# Editing a nanobody against a Methanolacinia peptidyl-prolyl cis-trans isomerase

The target is a peptidyl-prolyl cis-trans isomerase from Methanolacinia: MTIVEKGDTVKVRFSSRTSEGIPFESPEEGETETVTIGEGKINPEFEDALTGMSPGEKKTVELPCEKAYGKCRKTLVLRLKRKKLDLAEEPEPGKYLKISLDGKQAGFVKVLKVAGSYIVVDANHPMAGEDMVYELEIVDIISKGDSD

The starting binder, a nanobody numbered sequentially along its chain: QVQLQESGGGLVQAGGSLRLSCAASGGTFSNYDMAWFRQAPGKAREFAAGINFNGSITDYEDSVKGRFTISRDNAKNTMYLQMNSLKPEDTAVYYCAARWASPMSTLRREDKYDYWGKGTQVTVSS

All structures and binding effects described here are computed, not measured.

## Step 1: Trp100Leu

Problem: Is a gain, a loss or no change predicted from Trp100Leu?

Solution: A gain. In the binder's CDR3 loop, Trp100 lies against target Phe108 and Pro126. Leucine keeps Pro126 and trades Phe108 for His125, while binder Asn31 and Ala101 gain hydrogen bonds to target Ala123 and His125, respectively. The smaller hydrophobic side chain may let the binder settle closer to this target loop. The edit is kept.

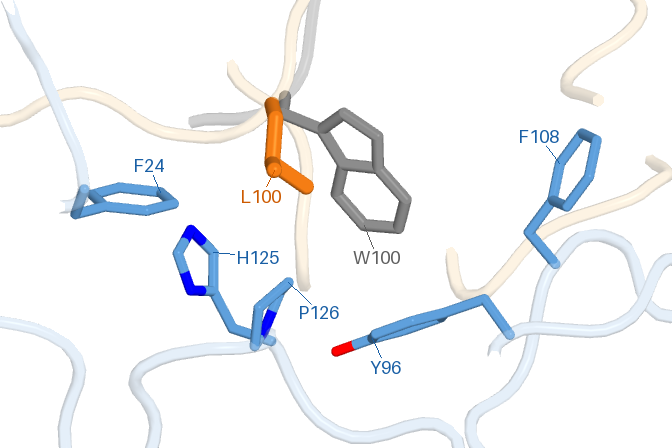
Trp100Leu near target Phe108, His125 and Pro126, with the old side chain gray, the new one orange and target residues blue. Throughout, dashed lines are the polar contacts of just the one model drawn; the text goes by what most predictions agree on, which may be fewer bonds.

## Step 2: Thr58Asp

Problem: Does Thr58Asp strengthen the binder's modelled hold on the target?

Solution: No, it stays roughly where it was. This CDR2 position hydrogen-bonds to target Lys41 through its backbone, which aspartate does just as threonine does. The side chain seems to matter little, and Thr58 stays.

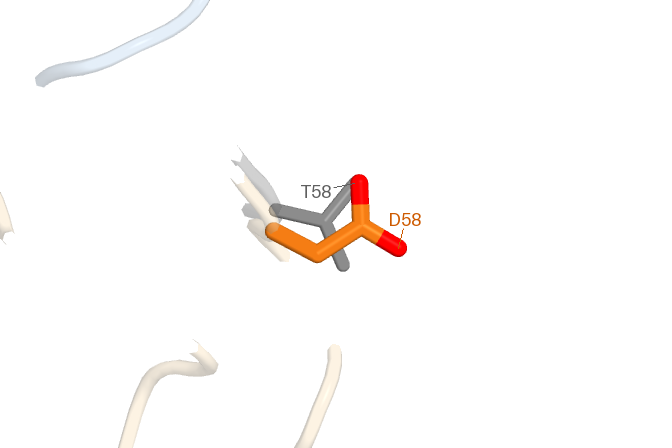
Thr58Asp, with no target residue close enough to be drawn.

## Step 3: Thr28Ile, Asn31Asp, Met104Glu

Problem: Are Thr28Ile, Asn31Asp and Met104Glu together deleterious to predicted binding?

Solution: Yes, severely, and the complex can no longer be modelled reliably. In the best design so far, CDR1 residues Thr28 and Asn31 hydrogen-bond to the backbone of target Ala123, and CDR3's Met104 nestles against target Val12, Phe14 and Phe46. Isoleucine lacks threonine's hydroxyl, aspartate lacks asparagine's donor group, and glutamate brings charge to an oily pocket. Any of these could be costly, and none is kept.

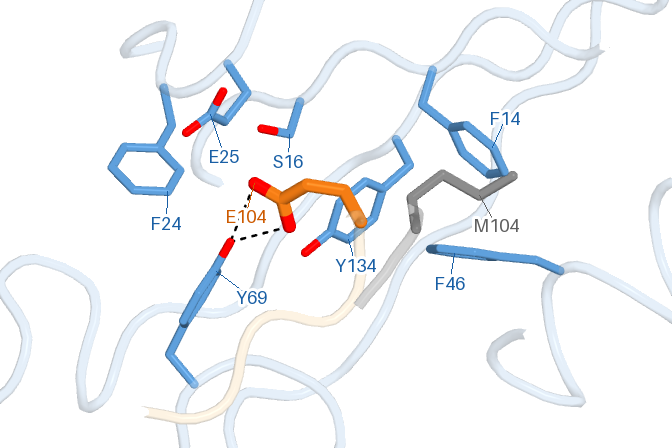
Met104Glu among target Phe14, Phe24, Glu25, Phe46 and Tyr134.

## Step 4: Lys112Asn

Problem: Do the predictions argue for avoiding Lys112Asn?

Solution: Yes, computed binding drops. Lys112 in CDR3 forms a salt bridge with target Glu31, whereas the shorter, neutral asparagine only grazes target Glu33. This acidic patch appears to reward a long, positive side chain, so lysine stays.

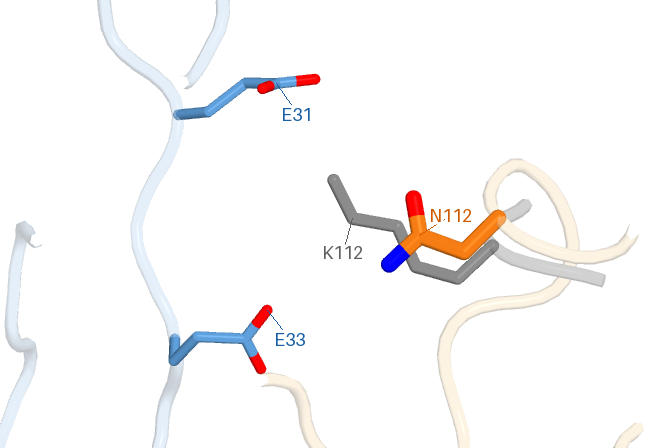
Lys112Asn beside target Glu31 and Glu33.

## Step 5: Ser102Arg, Pro103Ser, Arg109Asp

Problem: Are Ser102Arg, Pro103Ser and Arg109Asp expected to make this a better binder?

Solution: Yes, a far better one. In CDR3, Pro103 rests on target Tyr69. Serine adds a hydroxyl and a backbone NH, hydrogen-bonding to target Tyr69 and Tyr134 and fitting against Phe46.

The other changes look unhelpful. Arg102 gives up serine's hydrogen bond to target Glu25, and Asp109 replaces salt bridges to target Glu31 and Glu33 with a negative charge near Glu33. Binder Thr106 also loses a hydrogen bond to Glu33. Ser103 is the likeliest source of the gain, though this step does not isolate it. All three edits carry forward.

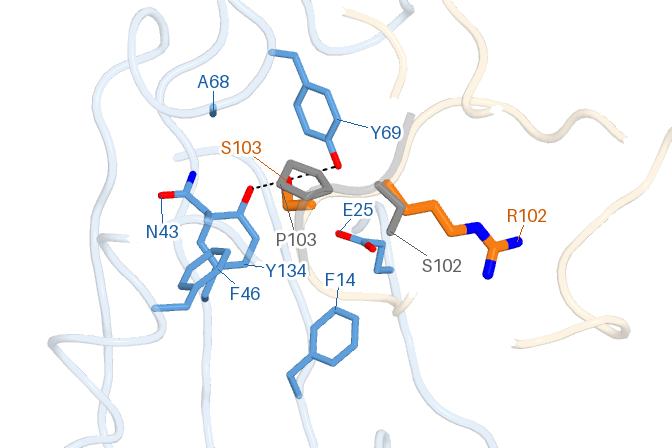
Pro103Ser and Ser102Arg near target Glu25, Phe46, Tyr69 and Tyr134.

## Step 6: Asp109Arg

Problem: Does the modelling show a gain, a loss or no change from Asp109Arg?

Solution: A gain. Where aspartate faces the like charge of target Glu33, arginine restores the salt bridges to Glu31 and Glu33 and a hydrogen bond to the Thr32 backbone. Binder Met104 slips away from target Val12, but the better charge match apparently outweighs that. Step 5 therefore seems to have gained despite Asp109. Arg109 is kept.

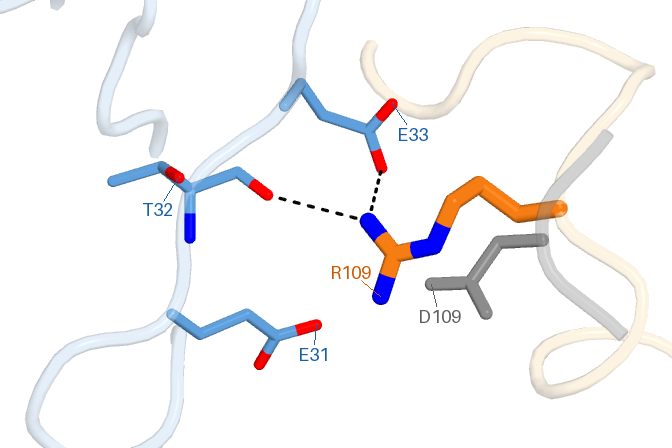
Asp109Arg beside target Glu31, Thr32 and Glu33.

## Step 7: Arg102Phe

Problem: Does Arg102Phe strengthen the predicted grip on the target?

Solution: No, it gets weaker. Arg102 only brushes target Glu25 and Tyr69, while phenylalanine presses against target Phe24 and Glu25. More contact is not necessarily better: a nonpolar ring may shield the Glu25 carboxylate from water without offering it a partner. Arg102 remains.

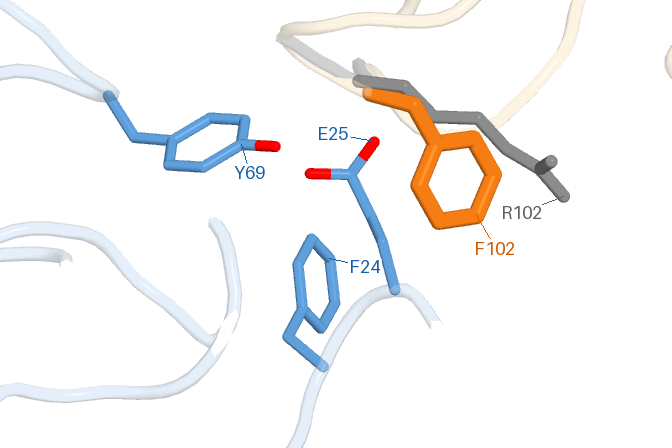
Arg102Phe near target Phe24, Glu25 and Tyr69.

## Step 8: Ser30Thr, Asp59Asn, Ala101Lys, Lys112Leu

Problem: Is the combination of Ser30Thr, Asp59Asn, Ala101Lys and Lys112Leu expected to be deleterious?

Solution: Yes, strongly, with no dependable placement on the target. Beforehand, binder Ser30 hydrogen-bonds to target Arg73, Asp59 pairs with target Lys41, Lys112 pairs with target Glu31, and Ala101 fits by target Tyr69 and His125. The edits remove the charges behind those salt bridges and put a long lysine where a methyl group sat. Step 4 makes the loss of Lys112 a suspect, but the blame cannot be divided. The set is dropped.

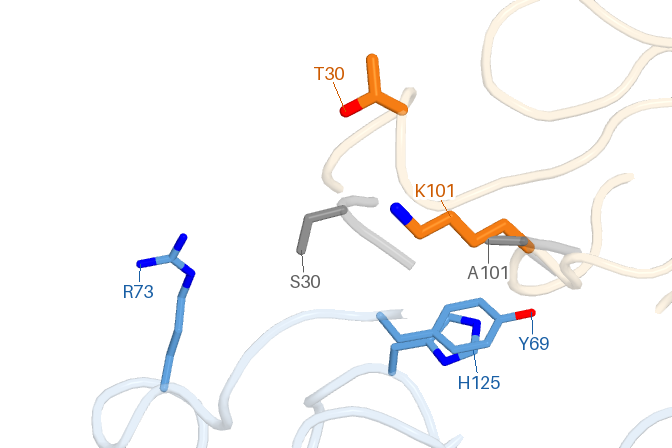
Ala101Lys and Ser30Thr near target Tyr69, Arg73 and His125.

## Step 9: Ser30Arg, Asn31Asp, Met104Leu

Problem: Should the set Ser30Arg, Asn31Asp and Met104Leu be avoided?

Solution: Yes, predicted binding falls sharply. Arg30 replaces a hydrogen bond to target Arg73 with an encounter between positive charges. Asp31 still touches target His125 but loses asparagine's hydrogen bonds to the Ala123 and His125 backbone. Leu104 keeps target Phe14 and Phe46 and adds Ile42, yet lacks methionine's contact with Tyr134 and Leu136. The CDR1 changes look chemically most damaging, though none of the edits is tested alone. None is kept.

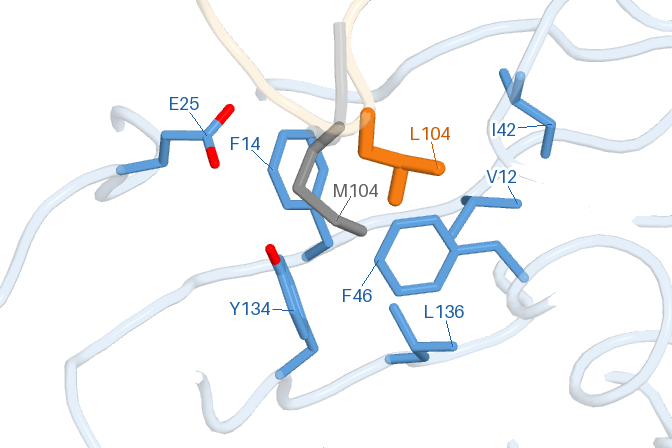
Met104Leu among target Phe14, Ile42, Phe46, Tyr134 and Leu136.

## Step 10: Leu100Ile, Arg102Ser, Arg109Ile

Problem: Do Leu100Ile, Arg102Ser and Arg109Ile make a better binder in the computation?

Solution: No, a far worse one, whose position on the target is uncertain. Isoleucine at 109 cannot form arginine's salt bridges to target Glu31 and Glu33. At 100, its branch near the backbone may disturb the fit that leucine has against target Phe24, His125 and Pro126. Arg102 has little contact to lose. These explanations are tentative, and the best design so far stands.

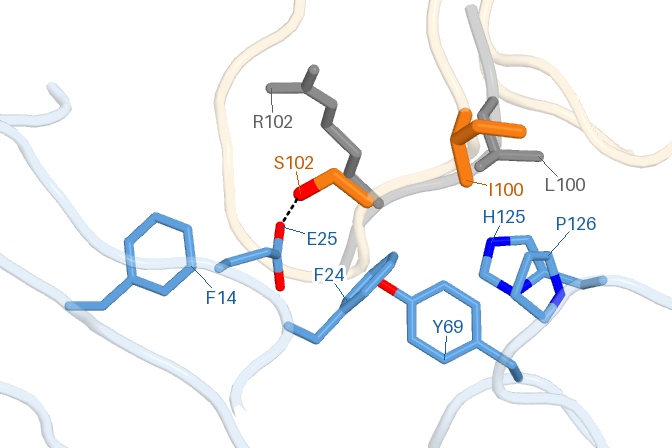
Leu100Ile and Arg102Ser near target Phe24, Glu25, His125 and Pro126.

## Step 11: Leu100Asn, Ser103Phe, Ser105His

Problem: Gain, loss or no change in predicted binding from Leu100Asn, Ser103Phe and Ser105His?

Solution: A large loss. Polar Asn100 abandons leucine's packing on target Phe24, His125 and Pro126. Phe103 fits among target Phe46, Tyr69 and Tyr134 but lacks serine's hydrogen-bonding hydroxyl. His105 does gain a hydrogen bond to target Glu33, which serine hardly reaches. Meanwhile binder Met104 shifts from target Phe46 toward Ser26 and Pro27, suggesting that CDR3 is pushed out of its seat. The edits are discarded.

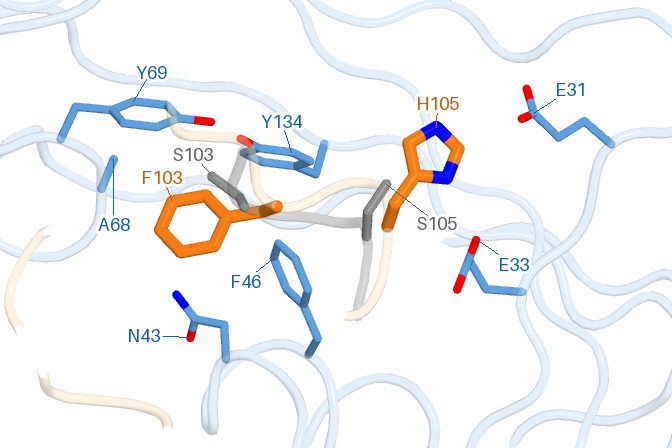
Ser103Phe and Ser105His near target Glu31, Glu33, Phe46, Tyr69 and Tyr134.

## Step 12: Gly26Lys, Ile57Leu, Ala101Pro, Ser103Asn

Problem: Do Gly26Lys, Ile57Leu, Ala101Pro and Ser103Asn tighten the modelled hold on the target?

Solution: No, it becomes much weaker. Position 26 in CDR1 only skims the target either way, and Leu57 in CDR2 trades target Lys41 for Gly40 while keeping Ile42. Pro101 and Asn103 preserve much of the contact with target Tyr69, His125 and Tyr134. However, binder Thr28 loses its hydrogen bond to target Ala123, and binder Asn31 comes away from His125. A displaced CDR1 may contribute, but the contacts do not fully explain so large a drop. Nothing carries forward.

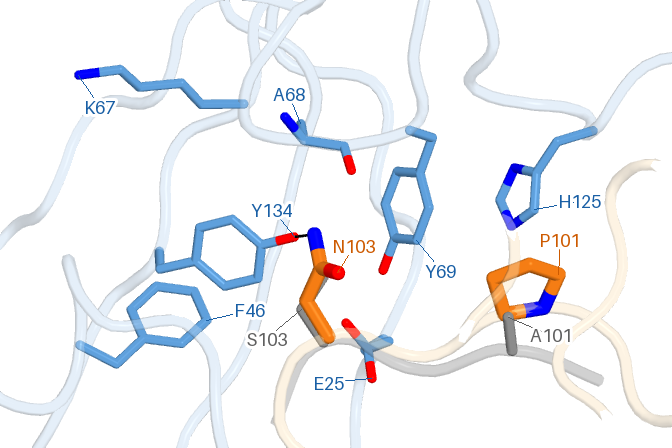
Ser103Asn and Ala101Pro near target Ala68, Tyr69, His125 and Tyr134.

## Step 13: Thr28Ala, Phe53Tyr, Ser103Thr, Arg108Asp

Problem: Are Thr28Ala, Phe53Tyr, Ser103Thr and Arg108Asp jointly deleterious to computed binding?

Solution: Yes. Ala28 loses threonine's packing on target Leu76 and its hydrogen bond to Ala123. In CDR2, Tyr53 exchanges packing on target Tyr69 for a hydrogen bond to the Ala68 backbone. Thr103 still bonds to target Tyr134 but leaves Phe46. Asp108 removes a positive charge near target Lys41 without forming a lasting contact of its own. The lost packing plausibly outweighs that relief, and the set is not kept.

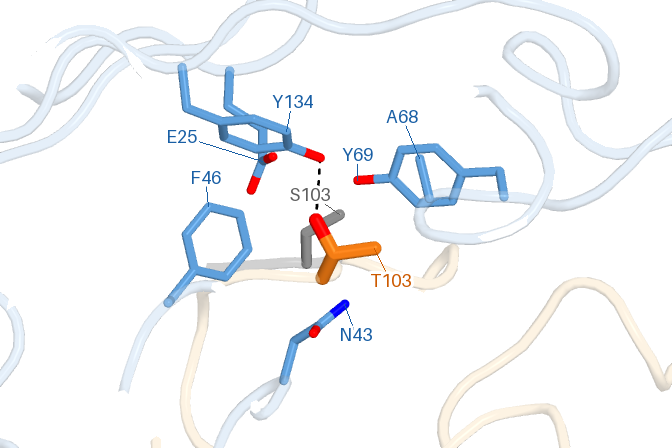
Ser103Thr among target Phe46, Ala68, Tyr69 and Tyr134.

## Step 14: Arg102Ser

Problem: Going by the predictions, should Arg102Ser be avoided?

Solution: Not necessarily; it is about neutral. Serine regains a hydrogen bond to target Glu25, which arginine only brushes, yet either polar residue seems to serve. This points to the isoleucines as the trouble in step 10, and further toward Ser103 as the benefit in step 5. The best design so far keeps Arg102.

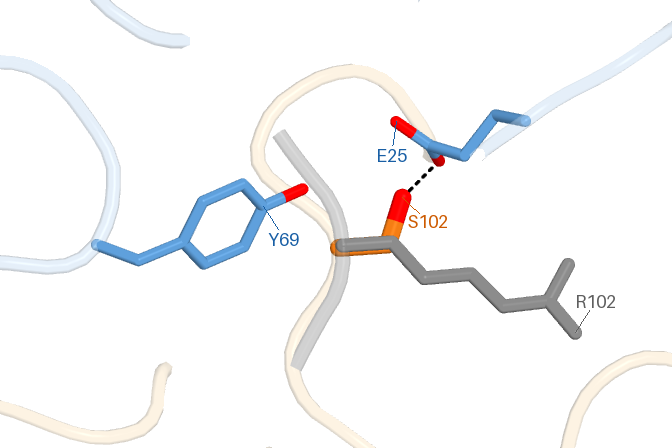
Arg102Ser beside target Glu25 and Tyr69.

## Step 15: Arg102Ser, Met104Phe, Ser105Ile, Arg108Ser

Problem: Are Arg102Ser, Met104Phe, Ser105Ile and Arg108Ser predicted to make this a better binder?

Solution: Yes, they are. Phe104 keeps methionine's contacts with target Phe14, Phe46 and Leu136, giving up Tyr134 but adding Val12 and Glu33. Ile105 lies against target Phe14 and Glu33, where serine made little contact. Ser108 removes the positive charge near target Lys41, and Ser102 bonds to target Glu25.

Binder Ser103 leaves target Phe46 and loses side-chain hydrogen bonds to Tyr69 and Tyr134, so these are apparently not essential. Since Arg102Ser is neutral alone, the gain probably comes from fuller hydrophobic packing, reduced repulsion or both. All four edits are kept.

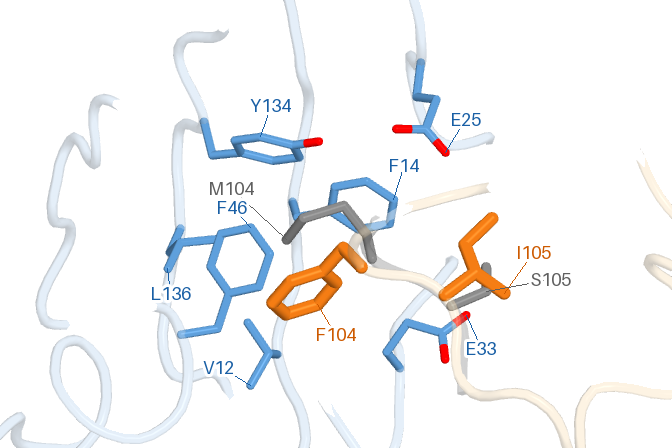
Met104Phe and Ser105Ile near target Val12, Phe14, Glu33, Phe46 and Leu136.

## The resulting design

The best design overall comes from step 15: QVQLQESGGGLVQAGGSLRLSCAASGGTFSNYDMAWFRQAPGKAREFAAGINFNGSITDYEDSVKGRFTISRDNAKNTMYLQMNSLKPEDTAVYYCAARLASSFITLSREDKYDYWGKGTQVTVSS

It differs from the start by Trp100Leu, Pro103Ser, Met104Phe, Ser105Ile and Arg108Ser. Its predicted binding is far better, and its interface is modelled with confidence.

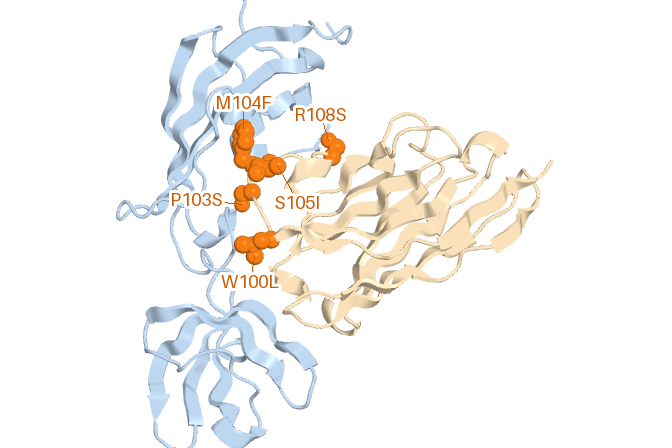
The final complex, with the target pale blue, the binder pale orange and side chains that differ from the start as orange spheres.

## What this target wants from a binder

The predictions favor a CDR3 that combines hydrophobic packing with matched charges. Binder Phe104 and Ile105, introduced together, cover the patch around target Phe14, with Phe104 reaching Val12, Phe46 and Leu136. Leucine suits binder position 100 better than tryptophan, beside target His125 and Pro126. Small residues, Ala101 and Ser103, fit by target Tyr69, and position 102 accepts serine or arginine near target Glu25. The clearest charge preference is for binder Arg109 and Lys112 opposite target Glu31 and Glu33.

Outside CDR3, the favored designs retain binder Thr28 on target Leu76, Ser30 by Arg73, Asn31 bonded to the Ala123 and His125 backbone, Phe53 on Tyr69, and Ile57 and Asp59 at Lys41. The support here comes only from combined edits.

Single edits argue against aspartate at binder position 109, asparagine at 112 and phenylalanine at 102. Combined edits suggest, less firmly, avoiding charge at 104, bulk at 101 or 103, a polar residue at 100, aspartate at 31 and a positive residue facing target Arg73.